# A helical minibinder for a Sphingomonadaceae chemotaxis protein

The target is a chemotaxis protein from Sphingomonadaceae, possibly a single domain of it. Its site is an elongated helical surface, largely nonpolar but interrupted by charged side chains. The binder, 68 residues long, lays two helices along it.

Target sequence: MGQGLTFDKDRDSGSHGAAWRALCRSQAVIEFDLDGTVRWANDVFLTLMGYRASDLSGQHHRIFCEPDYAAAPAYAAFWQRLGAGEFASGEFKRLDRNGRPCWLQATYNPILDANGRPERILKIATDITHAKLVSLALETRIQQLADIVNTIDAIATRTNLLALNATIEAARAGEVGRGFAVVAGEVKNLAGQTRVATVRATHMLAEKLSDL

Starting binder: MEDVIEFIEDLSEEAERAIKKLKKRVRKHGKHSKIAKKMIKAFEEMLRVLNEALDWKDEFKRVARELD

This is the structural model for those sequences.
Amino acid sequence: MGQGLTFDKDRDSGSHGAAWRALCRSQAVIEFDLDGTVRWANDVFLTLMGYRASDLSGQHHRIFCEPDYAAAPAYAAFWQRLGAGEFASGEFKRLDRNGRPCWLQATYNPILDANGRPERILKIATDITHAKLVSLALETRIQQLADIVNTIDAIATRTNLLALNATIEAARAGEVGRGFAVVAGEVKNLAGQTRVATVRATHMLAEKLSDL
Amino acid sequence: MEDVIEFIEDLSEEAERAIKKLKKRVRKHGKHSKIAKKMIKAFEEMLRVLNEALDWKDEFKRVARELD
């Protein structure tokens, strides 16, 4: 009669279980077999991607990916590295059930078996779609503005040369050209100031682009 | 973005003033008209480009507000 239960194995399991349940209430979570077959997804992931749990039974991770990417060698290599135990982290463009882009900031985490070998892949993800779409739209508009500023700079350069030539011709015309020479000088100054400002604007736009 | 838009607006106003000054000189002193016409044409081209950017002003402001 030796009932020596002196350690609290269940207490440690319960603590990790409670923490895991807390994460699953707030984070999008999905698990895969090493080959990419879906094992399980939580409600946050299902809602985010527009699937029901029954829709994912037997499905492969490729259903969340653009077809061209899923067919590429890089996609197969991605799963091979995960199956070898490597973590993957980054921003991933995915497709929801309706084929609409969904940007995920995610980590793919190999889960090891008792022998220390990879057994399954745990993905935890955050939806960054809104911020990403705004950033991409702004990038496009910044580039369009930069093109316009470059065109203005070219016009200012030509105007500066024309004004210089006008100043010279006005000087050669003597008294008849004096009033015109003053205006030509003002135009030359404006064109010069324009070029300084377009260089500054180009740098401002490049800086804003790099901040994206 | 708003800073760049304000720069474009200010430059458009200055270009319009320069065009008015040049046109006044051309009317007064026709002998200088060839060079004055070239300068007027250059500033009018600049105005067309500036106005293109200004037509997009509301969209630029909307995108900037969404980012900030």

Every structure and binding effect described here is computed, not measured. Each candidate is made from the incumbent, the best design so far, and compared with it. Residues numbered above 68 always belong to the target.

## 1. Phe7→Asp/Glu59→Gln

This pair leaves predicted binding about the same, so the starting design remains the incumbent. In the first helix, Phe7 rests on the target's Ala197 and Ala201; aspartate instead forms a salt bridge with Arg200. In the second, neutral Gln59 gives up glutamate's salt bridge to Arg141. The gain and losses may offset one another.

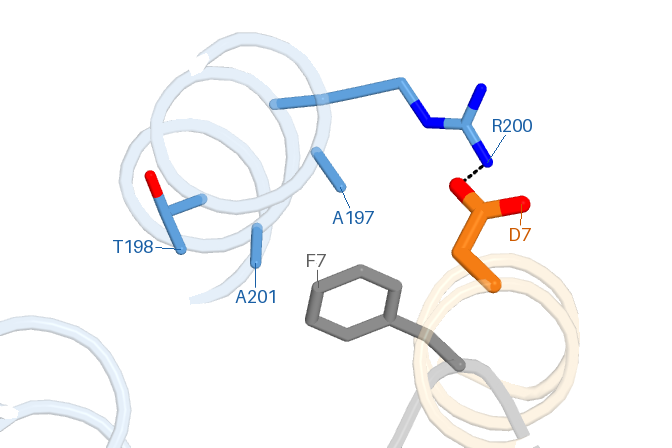
Phe7→Asp near the target's Ala197, Arg200 and Ala201, with the old side chain gray, the new one orange and target residues blue. Only one of the repeated predictions is pictured each time, with dashes for its possible hydrogen bonds; only those that persist from model to model count as bonds in the text.

## 2. Val63→Ile

The candidate comes out far ahead in the prediction and becomes the incumbent. Val63, late in the second helix, touches the target's Leu138. Isoleucine keeps that contact and also reaches Ala137 and Arg141. Its extra carbon probably fills space that valine leaves open, while preserving the branched, nonpolar character. Contacts also shift elsewhere, with Phe7 gaining Arg200 and Met204, and Phe43 losing Thr159 and Leu190.

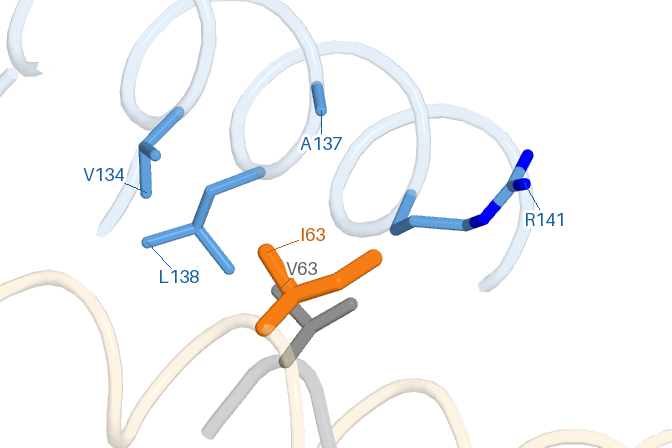
Val63→Ile beside the target's Val134, Ala137, Leu138 and Arg141.

## 3. Met1→Ala/Met46→Pro

Together these edits are expected to hurt badly, and both are dropped. In the incumbent, terminal Met1 contacts the target's Ile142 and Lys208, while Met46 lies against Ile152, Ile155 and Ala156. The candidate cannot be placed reliably on the target. Proline lacks a backbone amide hydrogen and may disrupt the middle of the second helix, although shortening Met1 could also contribute.

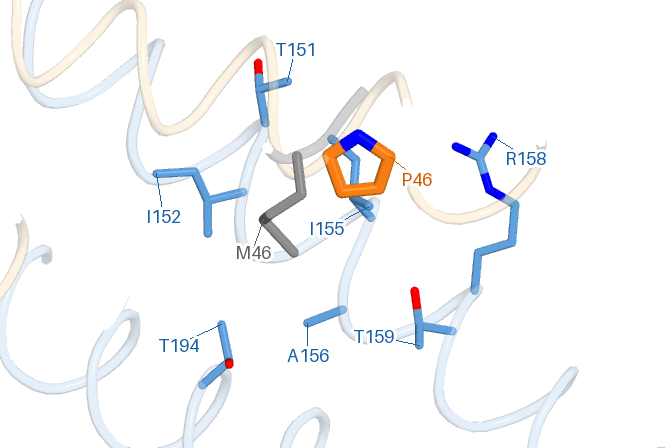
Met46→Pro, with the candidate overlaid on the incumbent's pose, near the target's Ile152, Ile155 and Ala156.

## 4. Trp56→Val/Phe60→Tyr

This candidate is predicted to bind more tightly and takes over as incumbent, retaining Ile63. Replacing the bulky indole at 56 with valine preserves contact with the target's Arg141 and Gln144 and exchanges Ile148 for Leu145. One turn along, Tyr60 keeps phenylalanine's contacts with Leu138, Arg141 and Ile142 but releases Leu145. The pair may fit this stretch more comfortably, but neither edit can be credited alone.

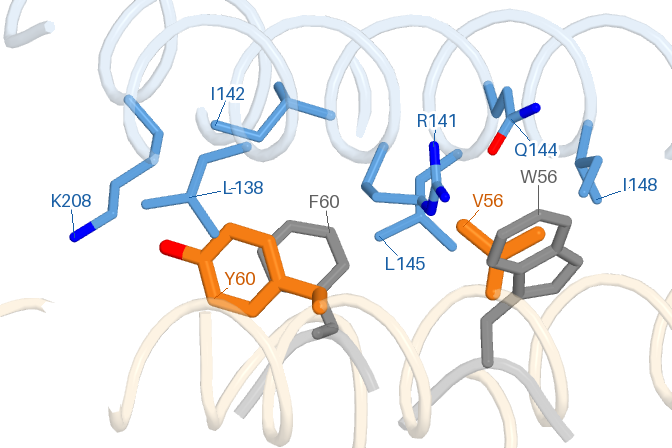
Trp56→Val and Phe60→Tyr among the target's Leu138, Arg141, Ile142, Gln144 and Leu145.

## 5. Glu52→Phe/Ala53→Leu

The change is computed to be strongly unfavorable and is discarded. Glu52 only grazes the target's Ile148, on which Ala53 sits. Both larger replacements contact Ile148, and Leu53 adds Leu145. Yet the neighboring Val49 loses Ile148, and Val56 loses Gln144. The added bulk may crowd a place where the helices need to approach closely.

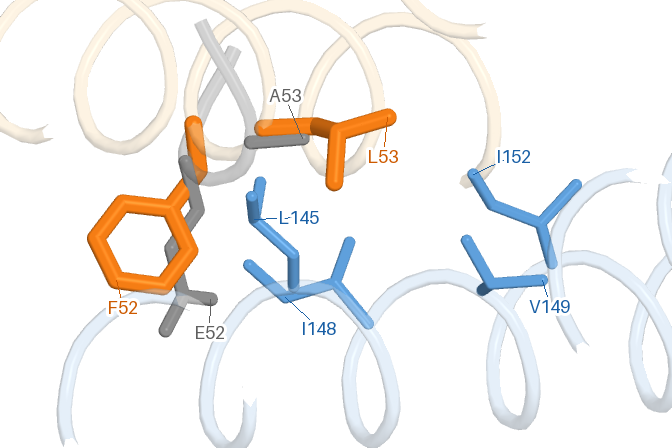
Glu52→Phe and Ala53→Leu facing the target's Leu145 and Ile148.

## 6. Leu22→Gln

Predicted binding hardly moves, and the incumbent stays. Leu22, in the first helix, leans on the target's Val183. Glutamine instead meets Val187 and hydrogen-bonds to Glu186. A polar partner within reach may explain why an amide can stand in for a hydrocarbon here.

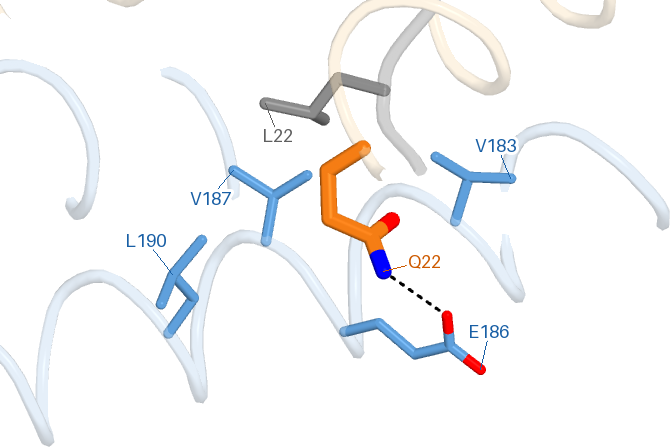
Leu22→Gln, with the incumbent overlaid on the new pose, near the target's Val183, Glu186 and Val187.

## 7. Met39→Leu/Val49→Ala

These second-helix edits score level with the incumbent and are not kept. Flexible Met39 spans the target's Leu162, Ala163, Ala166, Phe180 and Val187; the shorter leucine retains only Leu162. Ala49 keeps Ile152 but lacks valine's reach to Ile148 and Thr151. The contacts do not explain why so much lost packing costs so little.

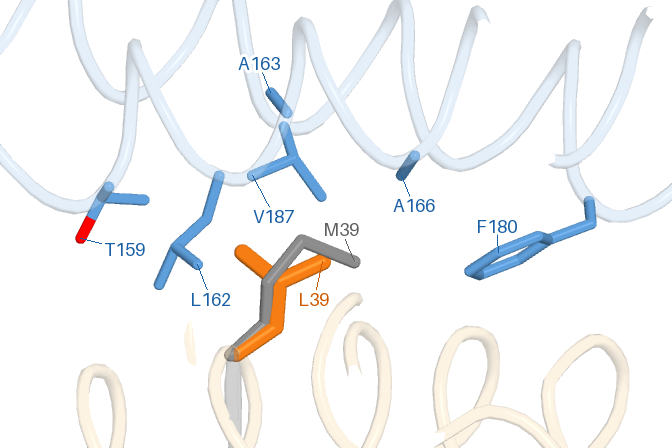
Met39→Leu amid the target's Leu162, Ala163, Ala166, Phe180 and Val187.

## 8. Asp3→Glu/Lys38→Asp

The prediction is essentially unchanged, so neither edit is adopted. Near the binder's amino terminus, the longer Glu3 keeps aspartate's contact with the target's Met204 and adds a salt bridge to Arg200. Position 38 touches Leu162 with either charge. Exposed ion pairs compete with water, which may limit the value of the new one.

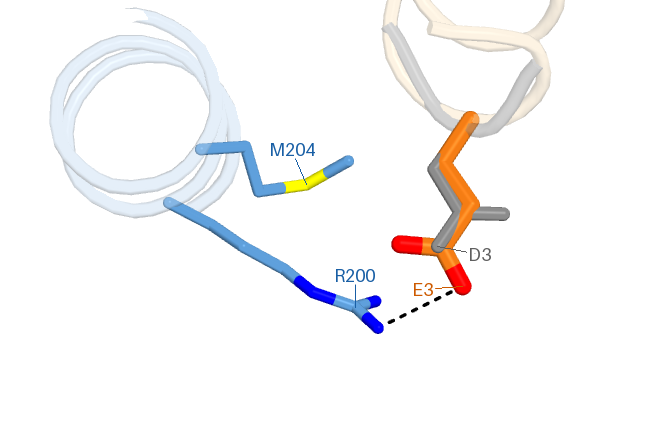
Asp3→Glu beside the target's Arg200 and Met204.

## 9. Ala18→Ile/Val56→Ile

This combination is expected neither to help nor to hurt, and the incumbent stands. Ala18, in the first helix, scarcely reaches the target's Leu190; isoleucine contacts Glu186, a charged partner poorly matched to a hydrocarbon. Ile56 meets the same Arg141, Gln144 and Leu145 as valine, so its extra carbon finds no new partner.

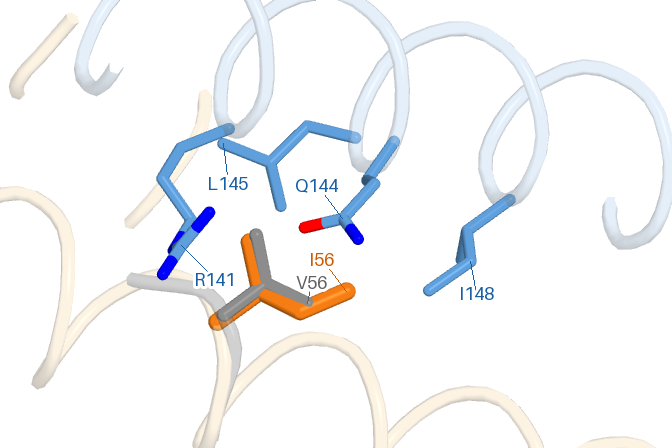
Val56→Ile near the target's Arg141, Gln144, Leu145 and Ile148.

## 10. Val4→Ile

The candidate ties in the prediction and is set aside. At the start of the first helix, both side chains lie against the target's Ala201, Met204 and Leu205. The substitution that extends the interface at 63 reaches nothing new here, suggesting that valine already covers this patch adequately.

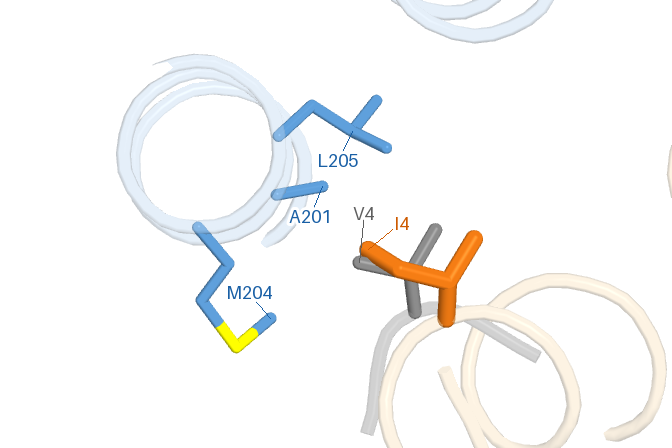
Val4→Ile against the target's Ala201, Met204 and Leu205.

## 11. Ile35→Gly/Ala42→Ser

No clear difference in binding is predicted, leaving the incumbent in place. Early in the second helix, Ile35 contacts the target's Asn165, Ala166 and Glu169; glycine replaces this packing with a backbone hydrogen bond to Glu169. Ala42 has little contact, whereas serine's hydroxyl bonds to Thr159. These polar interactions may compensate for the missing side chain.

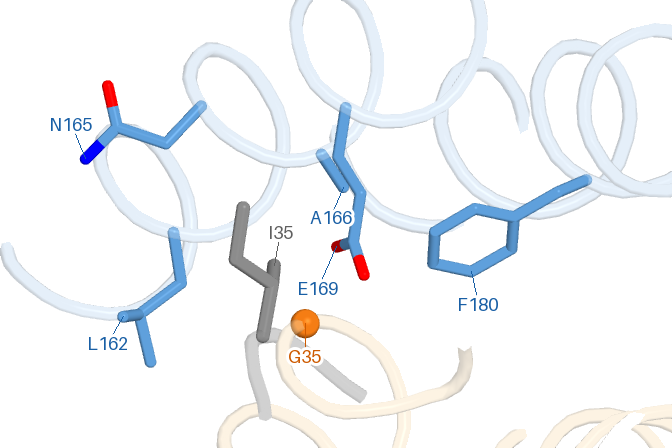
Ile35→Gly near the target's Asn165, Ala166 and Glu169.

## 12. Arg25→Glu/Val49→Ala

The pair is computed to be roughly neutral and is not carried forward. Late in the first helix, Arg25 lies on the target's Gly179 and Phe180; glutamate shifts to Phe180 and Val183. None of these partners is charged, which may explain the tolerance of a charge reversal. Ala49 again retains only Ile152.

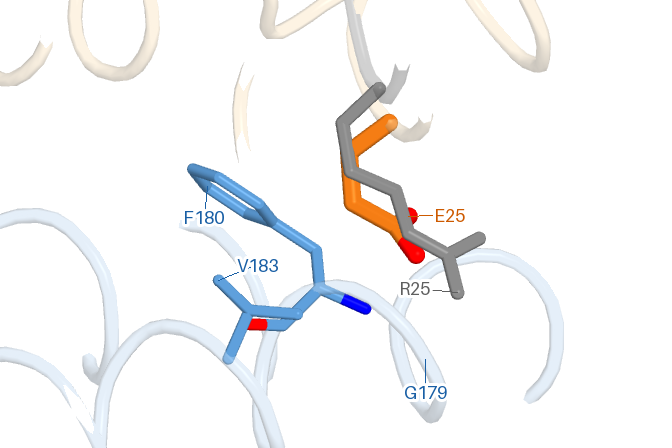
Arg25→Glu beside the target's Gly179, Phe180 and Val183.

## 13. Val4→Ile/Ala18→Leu

The prediction puts this candidate alongside the incumbent, which is retained. Ile4 holds the target's Met204 and Leu205 but loses Ala201. Leu18 reaches well beyond alanine, to Glu186, Val187 and Leu190. Meanwhile the binder's Met1 loses Leu205 and Phe7 loses Ala201, so packing may be redistributed more than improved.

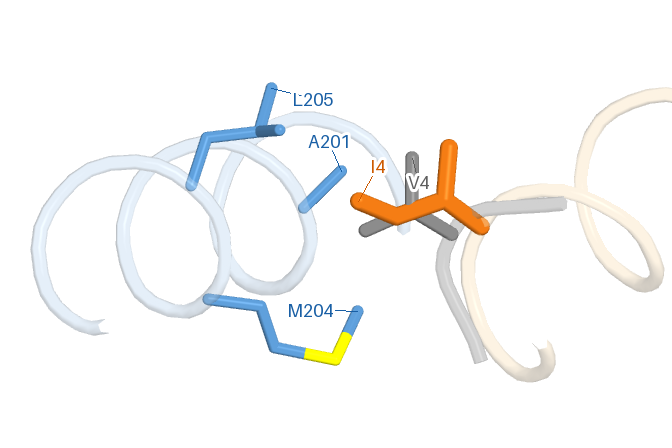
Val4→Ile near the target's Ala201, Met204 and Leu205.

## 14. Lys57→Gln/Glu59→Ser

Computed binding is again similar, and the edits are left behind. Position 57 only brushes the target's Leu145 with either side chain. Ser59 replaces glutamate's packing and salt bridge at Arg141 with a hydrogen bond. As in candidate 1, that ion pair appears dispensable.

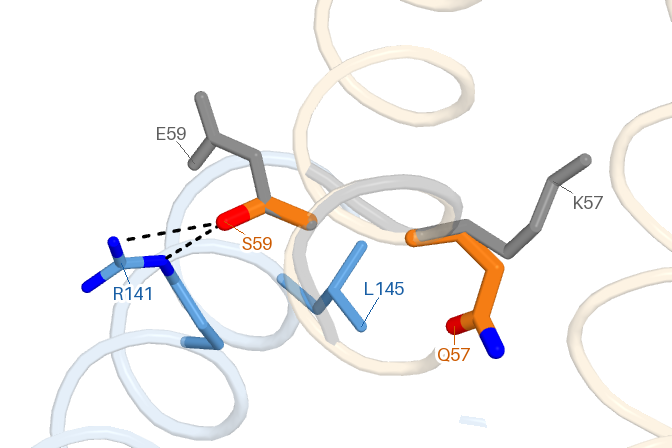
Lys57→Gln and Glu59→Ser near the target's Arg141 and Leu145.

## 15. Arg25→Glu

Alone, this reversal has no appreciable predicted effect, and the incumbent holds. The side chain again trades the target's Gly179 for Val183 while staying on Phe180. Both arginine and glutamate have methylene groups to lay on this surface, which probably matter more than their charged tips.

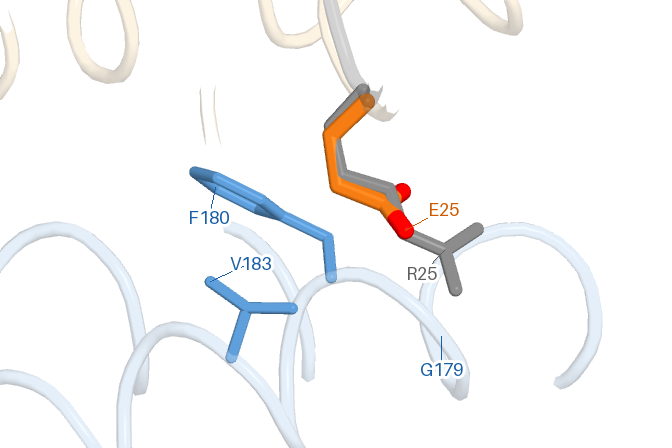
Arg25→Glu by the target's Gly179, Phe180 and Val183.

## 16. Lys31→Arg/Ala42→Tyr

These edits draw even in the prediction and are not retained. In the connecting loop, Lys31 skims the target's Glu169, whereas arginine touches Val176. Tyr42 spreads over Arg158, Thr159 and Leu162, well beyond alanine's reach, but the binder's Met39 loses Phe180. Position 42 appears to have room for a ring without clearly profiting from it.

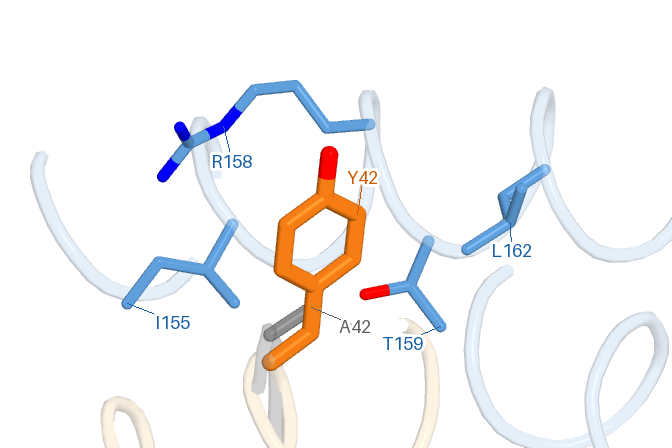
Ala42→Tyr beside the target's Ile155, Arg158, Thr159 and Leu162.

## What the target favors

The best design is candidate 4, carrying Trp56→Val/Phe60→Tyr/Val63→Ile. It scores far above the starting binder in predicted binding, with a confidently modelled interface.

Final binder: MEDVIEFIEDLSEEAERAIKKLKKRVRKHGKHSKIAKKMIKAFEEMLRVLNEALDVKDEYKRIARELD

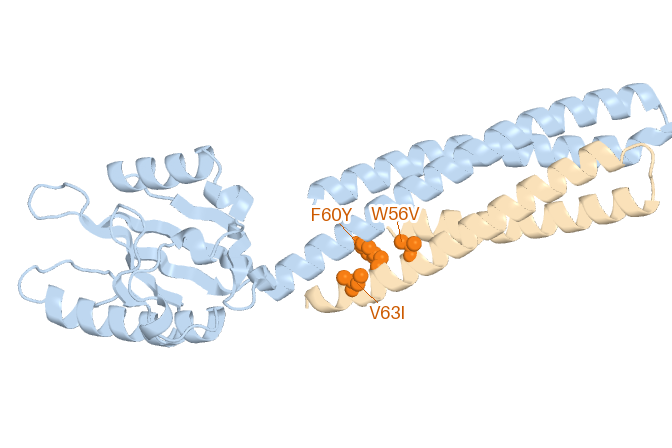
The final complex, with the target pale blue, the binder pale orange and side chains differing from the start as orange spheres.

The predictions favor a well-fitted, largely nonpolar face, and the gains cluster around the target's Ala137 to Leu145. Isoleucine at binder position 63 has the clearest individual support. Valine at 56 and tyrosine at 60 are favored as a pair, with isoleucine also tolerated at 56.

The rest of the modelled interface rests largely on hydrophobic binder residues: Val4 and Phe7 near the target's Ala201, Leu11 on Thr194, Met39 and Phe43 around Val187, and Met46, Val49, Leu50 and Ala53 along Ile148 to Ile155. Contact alone does not establish necessity, since candidates with smaller residues at 7, 35, 39 or 49 hold their ground.

Extra salt bridges, hydrogen bonds and bulk at 18 or 42 bring no clear predicted gain. The predictions argue against enlarging 52 and 53 together, and against proline at 46 combined with alanine at 1. They favor an unbroken second helix that stays compact opposite the target's Ile148 and fills the space beside Leu138.